The target is small ribosomal subunit protein uS11 from Haloarcula marismortui.

Target sequence: SEETEDIWGIAHVHASFNNTIITITDQTGAETLAKSSGGTVVKQNRDEASPYAAMQMAEVVAEKALDRGVEGVDVRVRGPGGNLQTSPGPGAQATIRALARAGLEIGRIEDVTPTPHDGTRAPKNSGF

Starting minibinder sequence: DEELEKLMYRKWDEKMDVMKAMRVLRKKGIGPDDKRYRELEKAFEEYSRIVDELIREIERLNQ

A model of the two together, with the target as the first chain:
């Protein structure tokens, strides 16, 4: 349909120590198309940062986005920051997998985790 | 337990297949007033319960 002609968005995955938040926006980031919060998905003392919680949140967000005509997303992962770990954590990996399995095409994946402080930084090894 | 996690993901895949089928019906304008859609809703709820129980079991065993 005319509303769904190859609509792409951005999946913003904020993987904190205590929670994972998933937001799908348009390509500019200005309009939120779908959002999931831990409180609406994880209700029974479940670890909101766990990969299983992330999977279930991604399921909900993907369904909402797909119903609005979004066909695919580029993914921007923001972790808790800090060390030299360059791979996405288990919550981020579960999120990306779940978005794909729910039916969204996955485009470019980027790690956008900010540096812990703004001193002269070691080489950038946290990309995707 | 690795075997339990494999089973959970298998059931979750089945849940996703049901969700996709419901989306196809919704795009055709078919919704909760149609028996086929309601049957898919029941299946989705059933798979959701199964997945939730498997996740709880996996998390319990990881303690």
């Amino acid at each position: 349909s005319e509303e769904t002609e190859d609509i792409w968005g951005i999946a913003h995955v904020h993987a904190s120590f205590n929670n994972t938040i998933i937001t799908i926006t348009d390509q500019t980031g200005a309009e939120t198309l779908a959002k999931s919060s831990g409180g609406t998905v994880v209700k029974q003392n479940r670890d909101e940062a766990s990969p299983y919680a992330a999977m279930q949140m991604a399921e909900v967000v993907a369904e909402k986005a797909l119903d609005r005509g979004v066909e695919g997303v580029d993914v921007r992962v923001r972790g808790p920051g800090g060390n030299l770990q360059t791979s996405p954590g288990p919550g981020a990996q579960a999120t990306i997998r779940a978005l794909a399995r729910a039916g969204l095409e996955i485009g470019r994946i980027e790690d956008v985790t900010p540096t812990p402080h703004d001193g002269t930084r070691a080489p950038k090894n946290s990309g995707f | 337990d690795e075997e339990l996690e494999k089973l959970m993901y298998r059931k979750w895949d089945e849940k996703m297949d049901v969700m996709k089928a419901m989306r196809v019906l919704r795009k055709k304008g078919i919704g909760p007033d149609d028996k086929r859609y309601r049957e898919l809703e029941k299946a989705f709820e059933e798979y959701s319960r199964i997945v939730d129980e498997l996740i709880r079991e996996i998390e319990r065993l990881n303690q």

All structures and binding outcomes here are computed predictions that only experiments could confirm.

The first variant, W12F with K20M, is level by the score with the starting design, which remains the reference, the best design so far. On the binder's first helix, Trp12 lies against target Met55, Ala98 and Arg101 and hydrogen-bonds to target Glu59. Phenylalanine keeps much of that packing but cannot donate the bond. Met20 still touches target Ala102 but drops the lysine's bond to the Arg101 backbone. New salt bridges to target Arg97 and Asp67 may offset these losses.

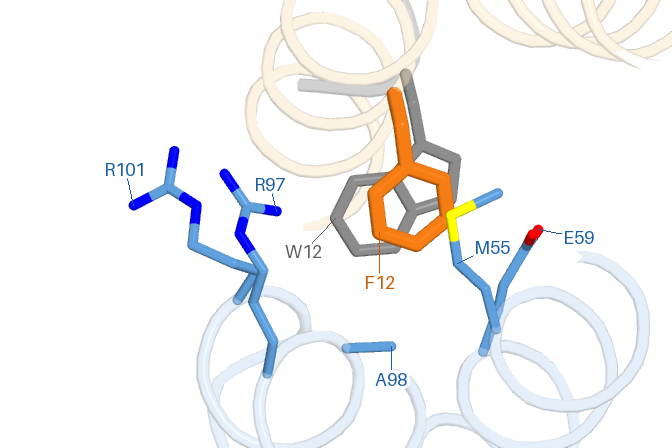
W12F, with the old side chain in gray, the new one in orange, and target Met55, Glu59, Arg97, Ala98 and Arg101 in blue. In every panel, a dashed line is a polar contact in that particular model; the text goes by what most predictions agree on, which may be fewer bonds.

Combining E5F and M8F underperforms the reference in silico by a wide margin. Binder Glu5 ordinarily hydrogen-bonds to target Tyr52, while Met8 rests against that tyrosine and target Met55. The variant cannot be placed reliably, so its contacts are unknown. Losing the polar partner or crowding two rigid rings around Tyr52 could be responsible.

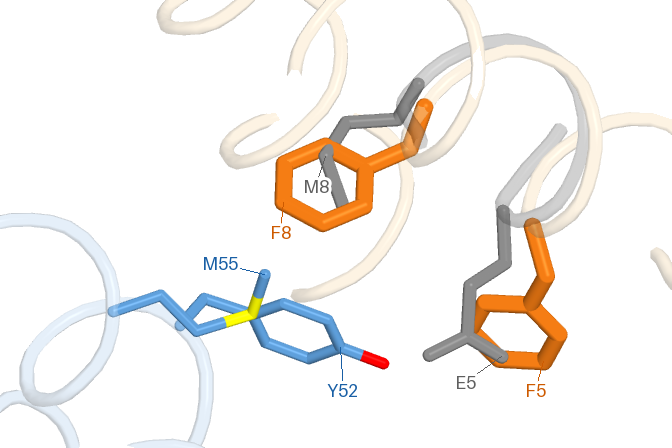
M8F and E5F, shown with target Tyr52 and Met55.

With W12N, R26K and I58M, the design is slightly inferior by the score. Asn12 keeps the hydrogen bond to target Glu59 and the contact with Met55 but no longer reaches Ala98 or Arg101. Lys26 preserves the arginine's salt bridges to target Glu63 and Asp67, and Met58, on the second helix, still meets target Tyr52. Reduced packing at position 12 may explain the small cost.

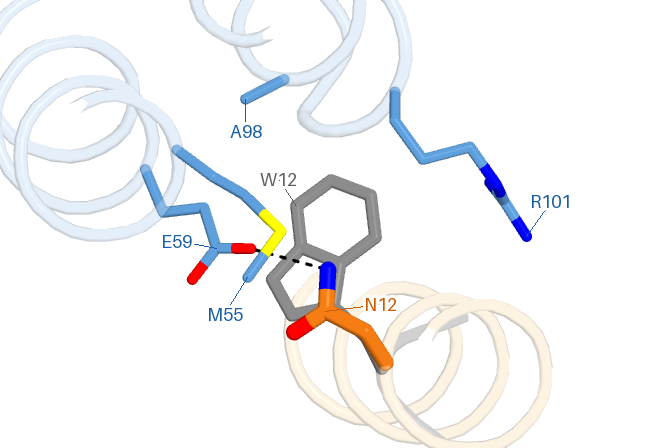
W12N among target Met55, Glu59, Ala98 and Arg101.

The pair W12Q and K20R is computed to be strongly unfavorable. Gln12 still bonds to target Glu59, but Arg20 leaves target Arg101 and Ala102 for a salt bridge with Glu63, and the binder shifts. Its Met16 and Met19 lose Ala102, and its Asp13 approaches the negative charge of target Glu59. The new salt bridge seems a poor trade for the original alignment.

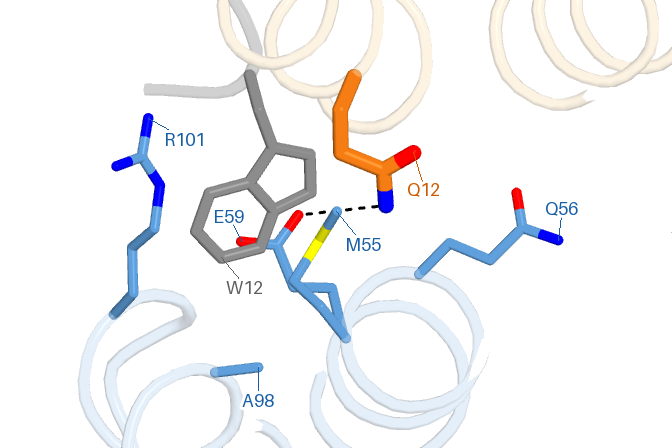
W12Q with target Met55, Gln56, Glu59, Ala98 and Arg101.

R23V together with F44Y outperforms the reference in silico, and both replacements are carried forward. Binder Arg23 touches target Leu66 and bonds to the Ala102 backbone. Valine gives up that bond and sits against Leu66 and Asp67, while binder Met19 moves from Ala102 to Leu66. On the second helix, Tyr44 only grazes target Glu59, as phenylalanine does. A compact nonpolar group beside the target's leucine is a plausible benefit, though neither replacement is tested alone.

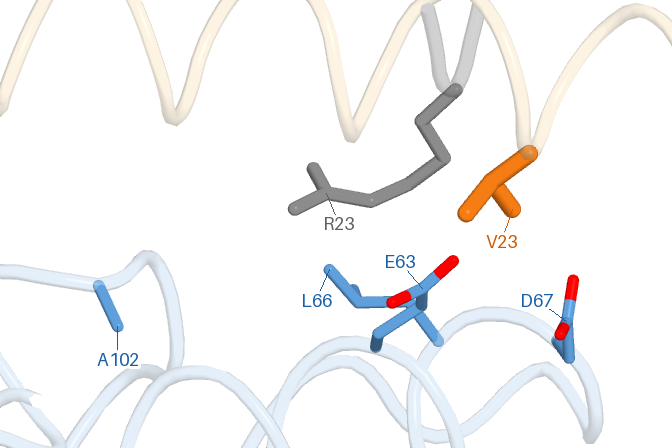
R23V with target Glu63, Leu66, Asp67 and Ala102.

The variant carrying M19K and R26H is far inferior to this new reference by the score. In the reference, Met19 lies across target Glu63 and Leu66, and Arg26 pairs with target Glu63 and Asp67. No dependable binding arrangement emerges for the variant. Lysine would bring a charge next to the leucine, and the shorter, mostly neutral histidine would probably pair poorly with the acids.

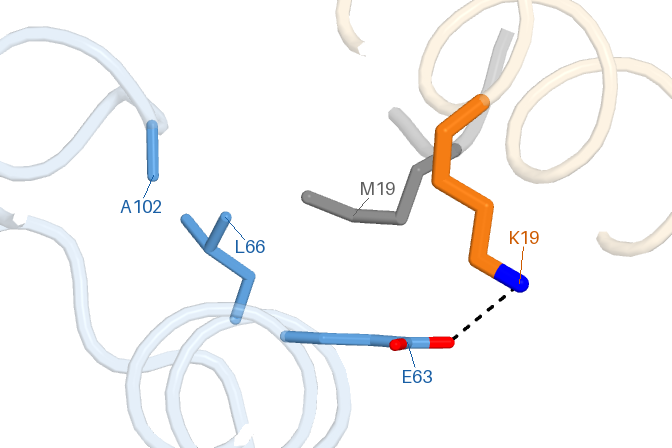
M19K, shown with target Glu63, Leu66 and Ala102.

W12F paired with V23I underperforms in silico. Phe12 keeps target Met55 and Arg101 but loses the tryptophan's contacts with Glu59 and Ala102, including the hydrogen bond. Ile23 stays on target Leu66 while exchanging Asp67 for Glu63, and binder Arg56 comes near the like-charged target Arg46. Thinner packing, the larger residue at 23 or that repulsion could each contribute.

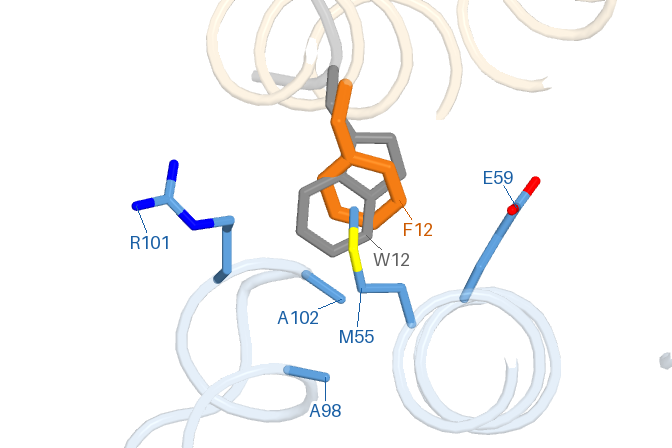
W12F among target Met55, Glu59, Ala98, Arg101 and Ala102.

Together, W12Q, M16Y and I55M are computed to be unfavorable. Gln12 only brushes the surface that tryptophan covers. Tyr16 retains the methionine's contacts with target Glu59 and Ala102, adding a hydrogen bond to the former and contact with Arg101. Binder Met55 keeps target Tyr52 and reaches the target's own Met55, which binder Met8 releases. The additions apparently fail to make up for the lost packing.

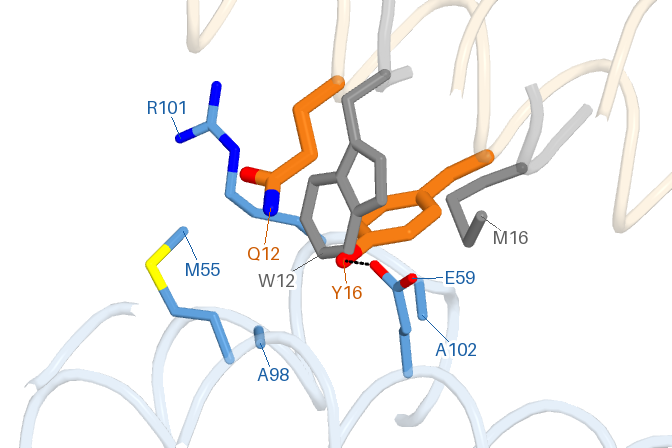
M16Y and W12Q with target Met55, Glu59, Ala98, Arg101 and Ala102.

M8Y, W12Y and K27W leave the score essentially unchanged, and the reference stands. Tyr8 touches target Tyr52 as well as Met55. Tyr12 hydrogen-bonds to the backbone of target Met55 in place of Glu59. Trp27 keeps the lysine's bond to the backbone of target Leu66 and also leans on that residue, although binder Met19 loses it. The rings seem to redistribute contacts without a net benefit.

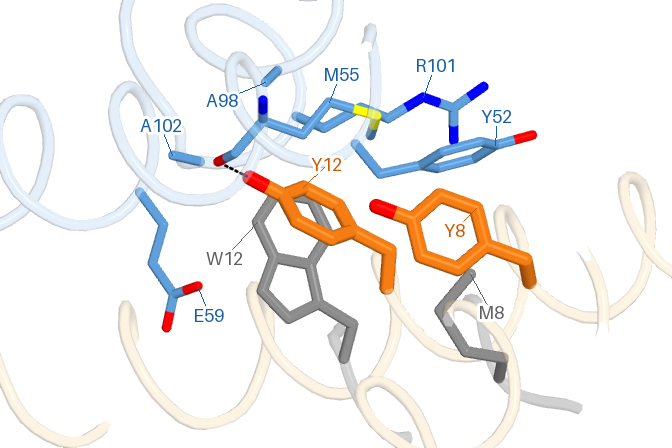
W12Y and M8Y with target Tyr52, Met55, Glu59, Ala98, Arg101 and Ala102.

A variant with D13Q, M16K and R26M underperforms severely in silico. It removes the charges that link binder Asp13 to target Arg101 and binder Arg26 to target Glu63 and Asp67. It also puts a charge where Met16 lies against target Glu59 and Ala102. Its placement is uncertain, and any of these first-helix changes could be the cause.

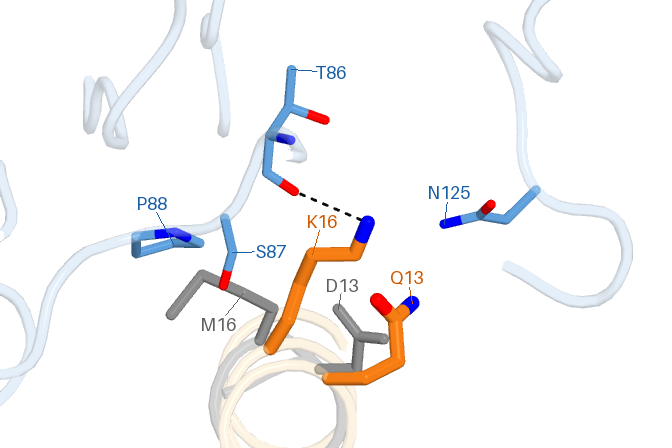
M16K and D13Q, with the reference overlaid on the variant and target Thr86, Ser87, Pro88 and Asn125 drawn.

The combination of M16F, R26N and E59Y is also far inferior by the score. Binder Glu59 has only a marginal contact with target Tyr52 to lose, so suspicion falls on the other two sites. A rigid ring may not fit where Met16 does, and asparagine cannot reproduce the salt bridges of Arg26. With no trustworthy model of the complex, these remain inferences.

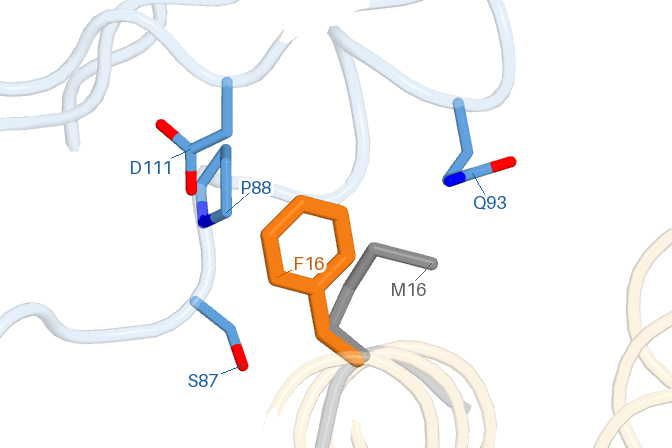
M16F, with the reference overlaid on the variant and target Ser87, Pro88, Gln93 and Asp111 drawn.

W12A with M19Y is computed to be about neutral and is not adopted. Alanine gives up nearly all the tryptophan's contacts. Tyr19 stays on target Glu63 and trades Leu66 for Asp67, to which it hydrogen-bonds. Binder Tyr44 gains a bond to Glu63 as Arg26 loses its bridge there. The new bonds may compensate, but a large residue at position 12 is evidently dispensable in this setting.

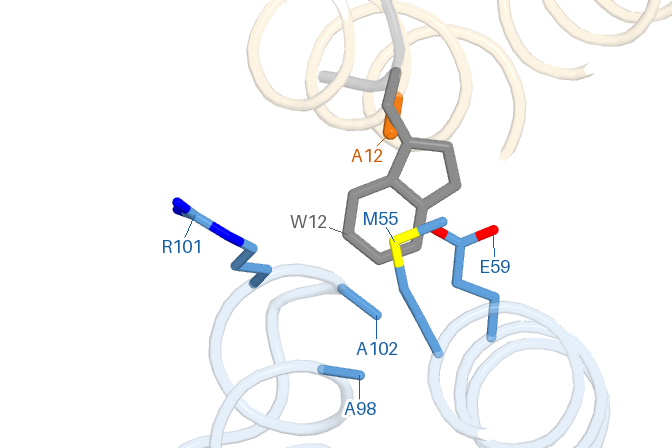
W12A with target Met55, Glu59, Ala98, Arg101 and Ala102.

Introducing M19R and I55W is computed to be highly unfavorable. Arginine replaces the methionine beside target Glu63 and Leu66, tryptophan adds bulk to the second helix near target Tyr52, and the binder finds no convincing position. Both positive residues tried at 19 accompany large setbacks, which suggests that uncharged packing matters there despite the nearby acid. Each comes with another replacement, however.

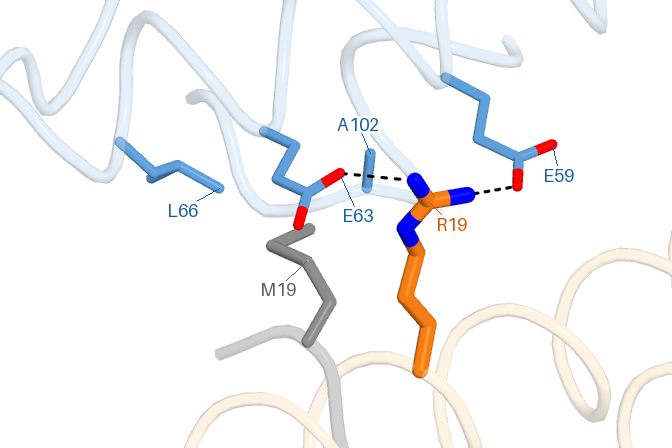
M19R, shown with target Glu59, Glu63, Leu66 and Ala102.

Y44F and I58V roughly match the reference in silico, so neither is kept. Binder residue 44 only skims target Glu59 with or without its hydroxyl. Val58 makes fuller contact with target Tyr52 than isoleucine does, while binder Trp12 loses its hydrogen bond. Reverting position 44 at no apparent cost suggests that R23V supplies most of the earlier gain.

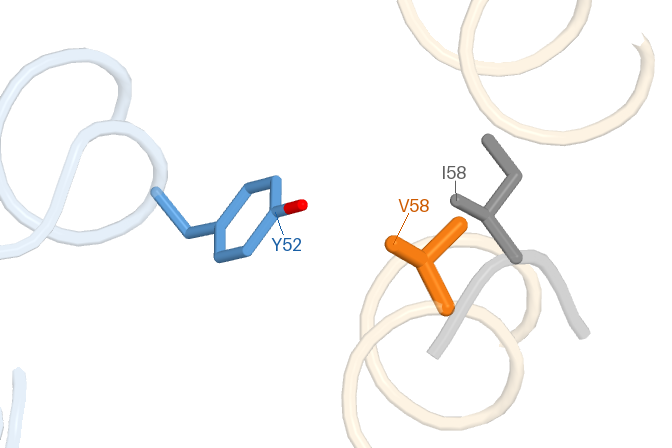
I58V beside target Tyr52.

With M8V and E59W, the score again hardly moves and the reference is retained. Val8 keeps target Met55 and adds Tyr52. Binder Trp59 lies against Asp47 in a target loop, whereas the glutamate just grazes Tyr52. The bond from binder Trp12 to target Glu59 disappears, perhaps cancelling these gains. Position 8 appears to accept side chains of quite different sizes.

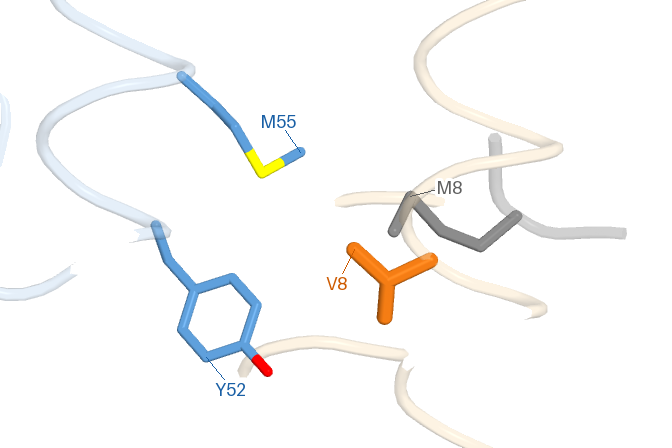
M8V beside target Tyr52 and Met55.

The variant with K6R, W12F and E45N is slightly superior by the score and becomes the reference. Binder positions 6 and 45 make no consistent target contact before or after. Phe12 rests on target Met55, Glu59 and Arg101 without the tryptophan's hydrogen bond or Ala102 contact, and binder Met16 gains Arg101. The contacts do not clearly explain the improvement, and since W12F also appears in a neutral and an unfavorable variant, it cannot take the credit alone.

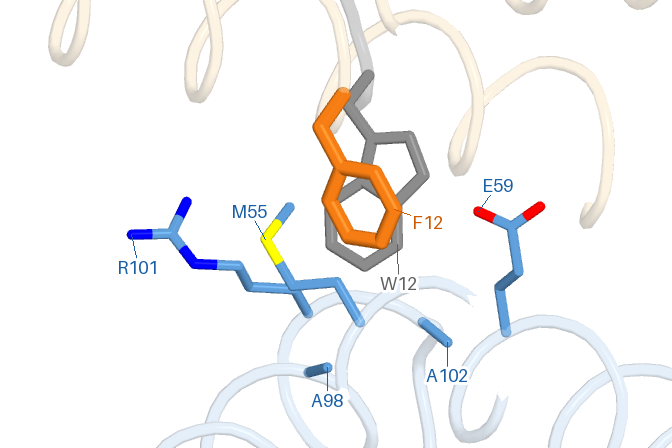
W12F with target Met55, Glu59, Ala98, Arg101 and Ala102.

D52Y and I55Y perform on a par with the updated reference in silico and are set aside. The tyrosine at binder position 52 exchanges a salt bridge to target Lys43 for contact with the target's Tyr52. Binder Tyr55 also touches that ring, leaves target Arg46, and reaches loop residues Asp47 and Ser50, hydrogen-bonding to the aspartate. Meanwhile binder Glu5 and Met8 lose target Tyr52, so the second helix seems to gain at the expense of the first.

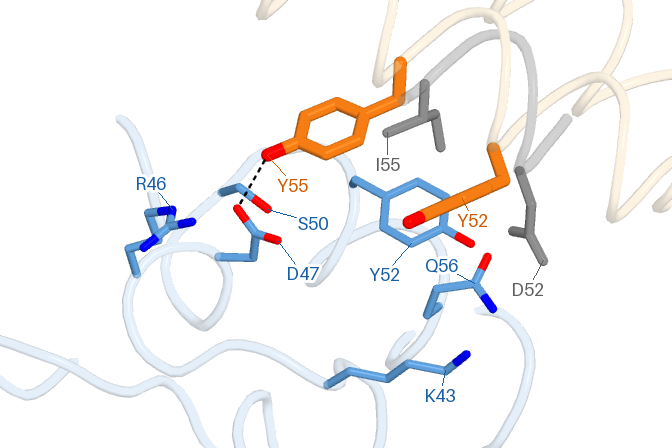
I55Y and D52Y with target Lys43, Arg46, Asp47, Ser50, Tyr52 and Gln56.

M16N combined with R26N greatly underperforms in silico. In the reference, Met16 fits against target Glu59, Arg101 and Ala102, and Arg26 bridges target Glu63 and Asp67. Short, neutral asparagine offers neither the nonpolar surface of one nor the charge of the other, which may be why no reliable complex is predicted.

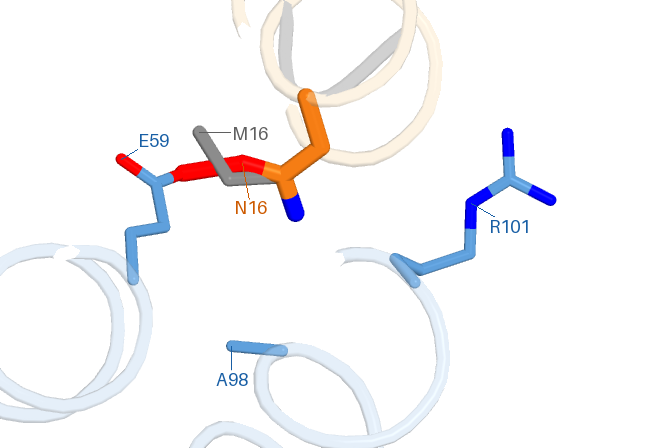
M16N, with the reference overlaid on the variant and target Glu59, Ala98 and Arg101 drawn.

M16L with V24A is computed to be slightly favorable, and both replacements are kept. Leu16 touches the same target residues as methionine, namely Glu59, Arg101 and Ala102, while binder position 24 has no persistent contact in either form. Binder Asp52 gains a hydrogen bond to target Gln56, and some packing against target Arg101 and Asp67 is lost. Leucine and alanine both suit helices, which may help, but the contacts give no clear explanation.

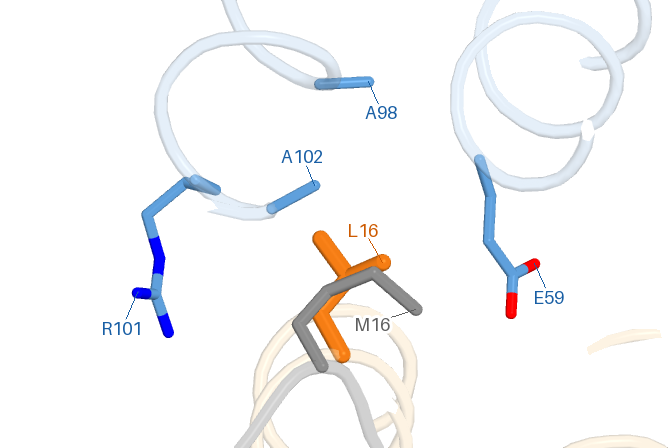
M16L among target Glu59, Ala98, Arg101 and Ala102.

This variant is the best design overall, carrying K6R, W12F, M16L, R23V, V24A, F44Y and E45N. It is far superior to the starting design by the score, and its interface is predicted with confidence.

Final sequence: DEELERLMYRKFDEKLDVMKAMVALRKKGIGPDDKRYRELEKAYNEYSRIVDELIREIERLNQ

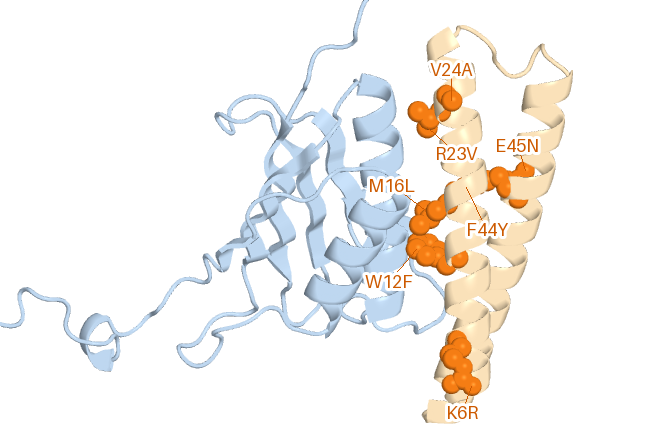
The whole final complex, with the target in pale blue, the binder in pale orange and the side chains that differ from the start as orange spheres.

The predictions favor a binder whose first helix lays a largely nonpolar stripe, formed by positions 8, 9, 12, 16, 19 and 23, across target Tyr52, Met55, Ala98, Ala102 and Leu66. They prefer leucine or methionine at 16, an uncharged residue such as methionine at 19, and compact valine at 23. Position 12 depends on its neighbors: aromatic rings generally serve and alanine is tolerated alongside Tyr19, but both glutamine variants underperform.

Around that stripe, the favored design matches the target's charges, with binder Asp13 facing Arg97 and Arg101, Lys15 facing Glu59, and Arg26 facing Glu63 and Asp67. Binder Glu5 hydrogen-bonds to target Tyr52, and second-helix positions 55, 58 and 59 gather around the same ring, with no predicted advantage from larger aromatics at 55 or 59.

The predictions argue against removing the positive charge at binder position 26, placing one at 19, using polar or aromatic residues at 16, or putting phenylalanine at both 5 and 8. Each warning rests on replacements made in combination, so their individual costs remain uncertain.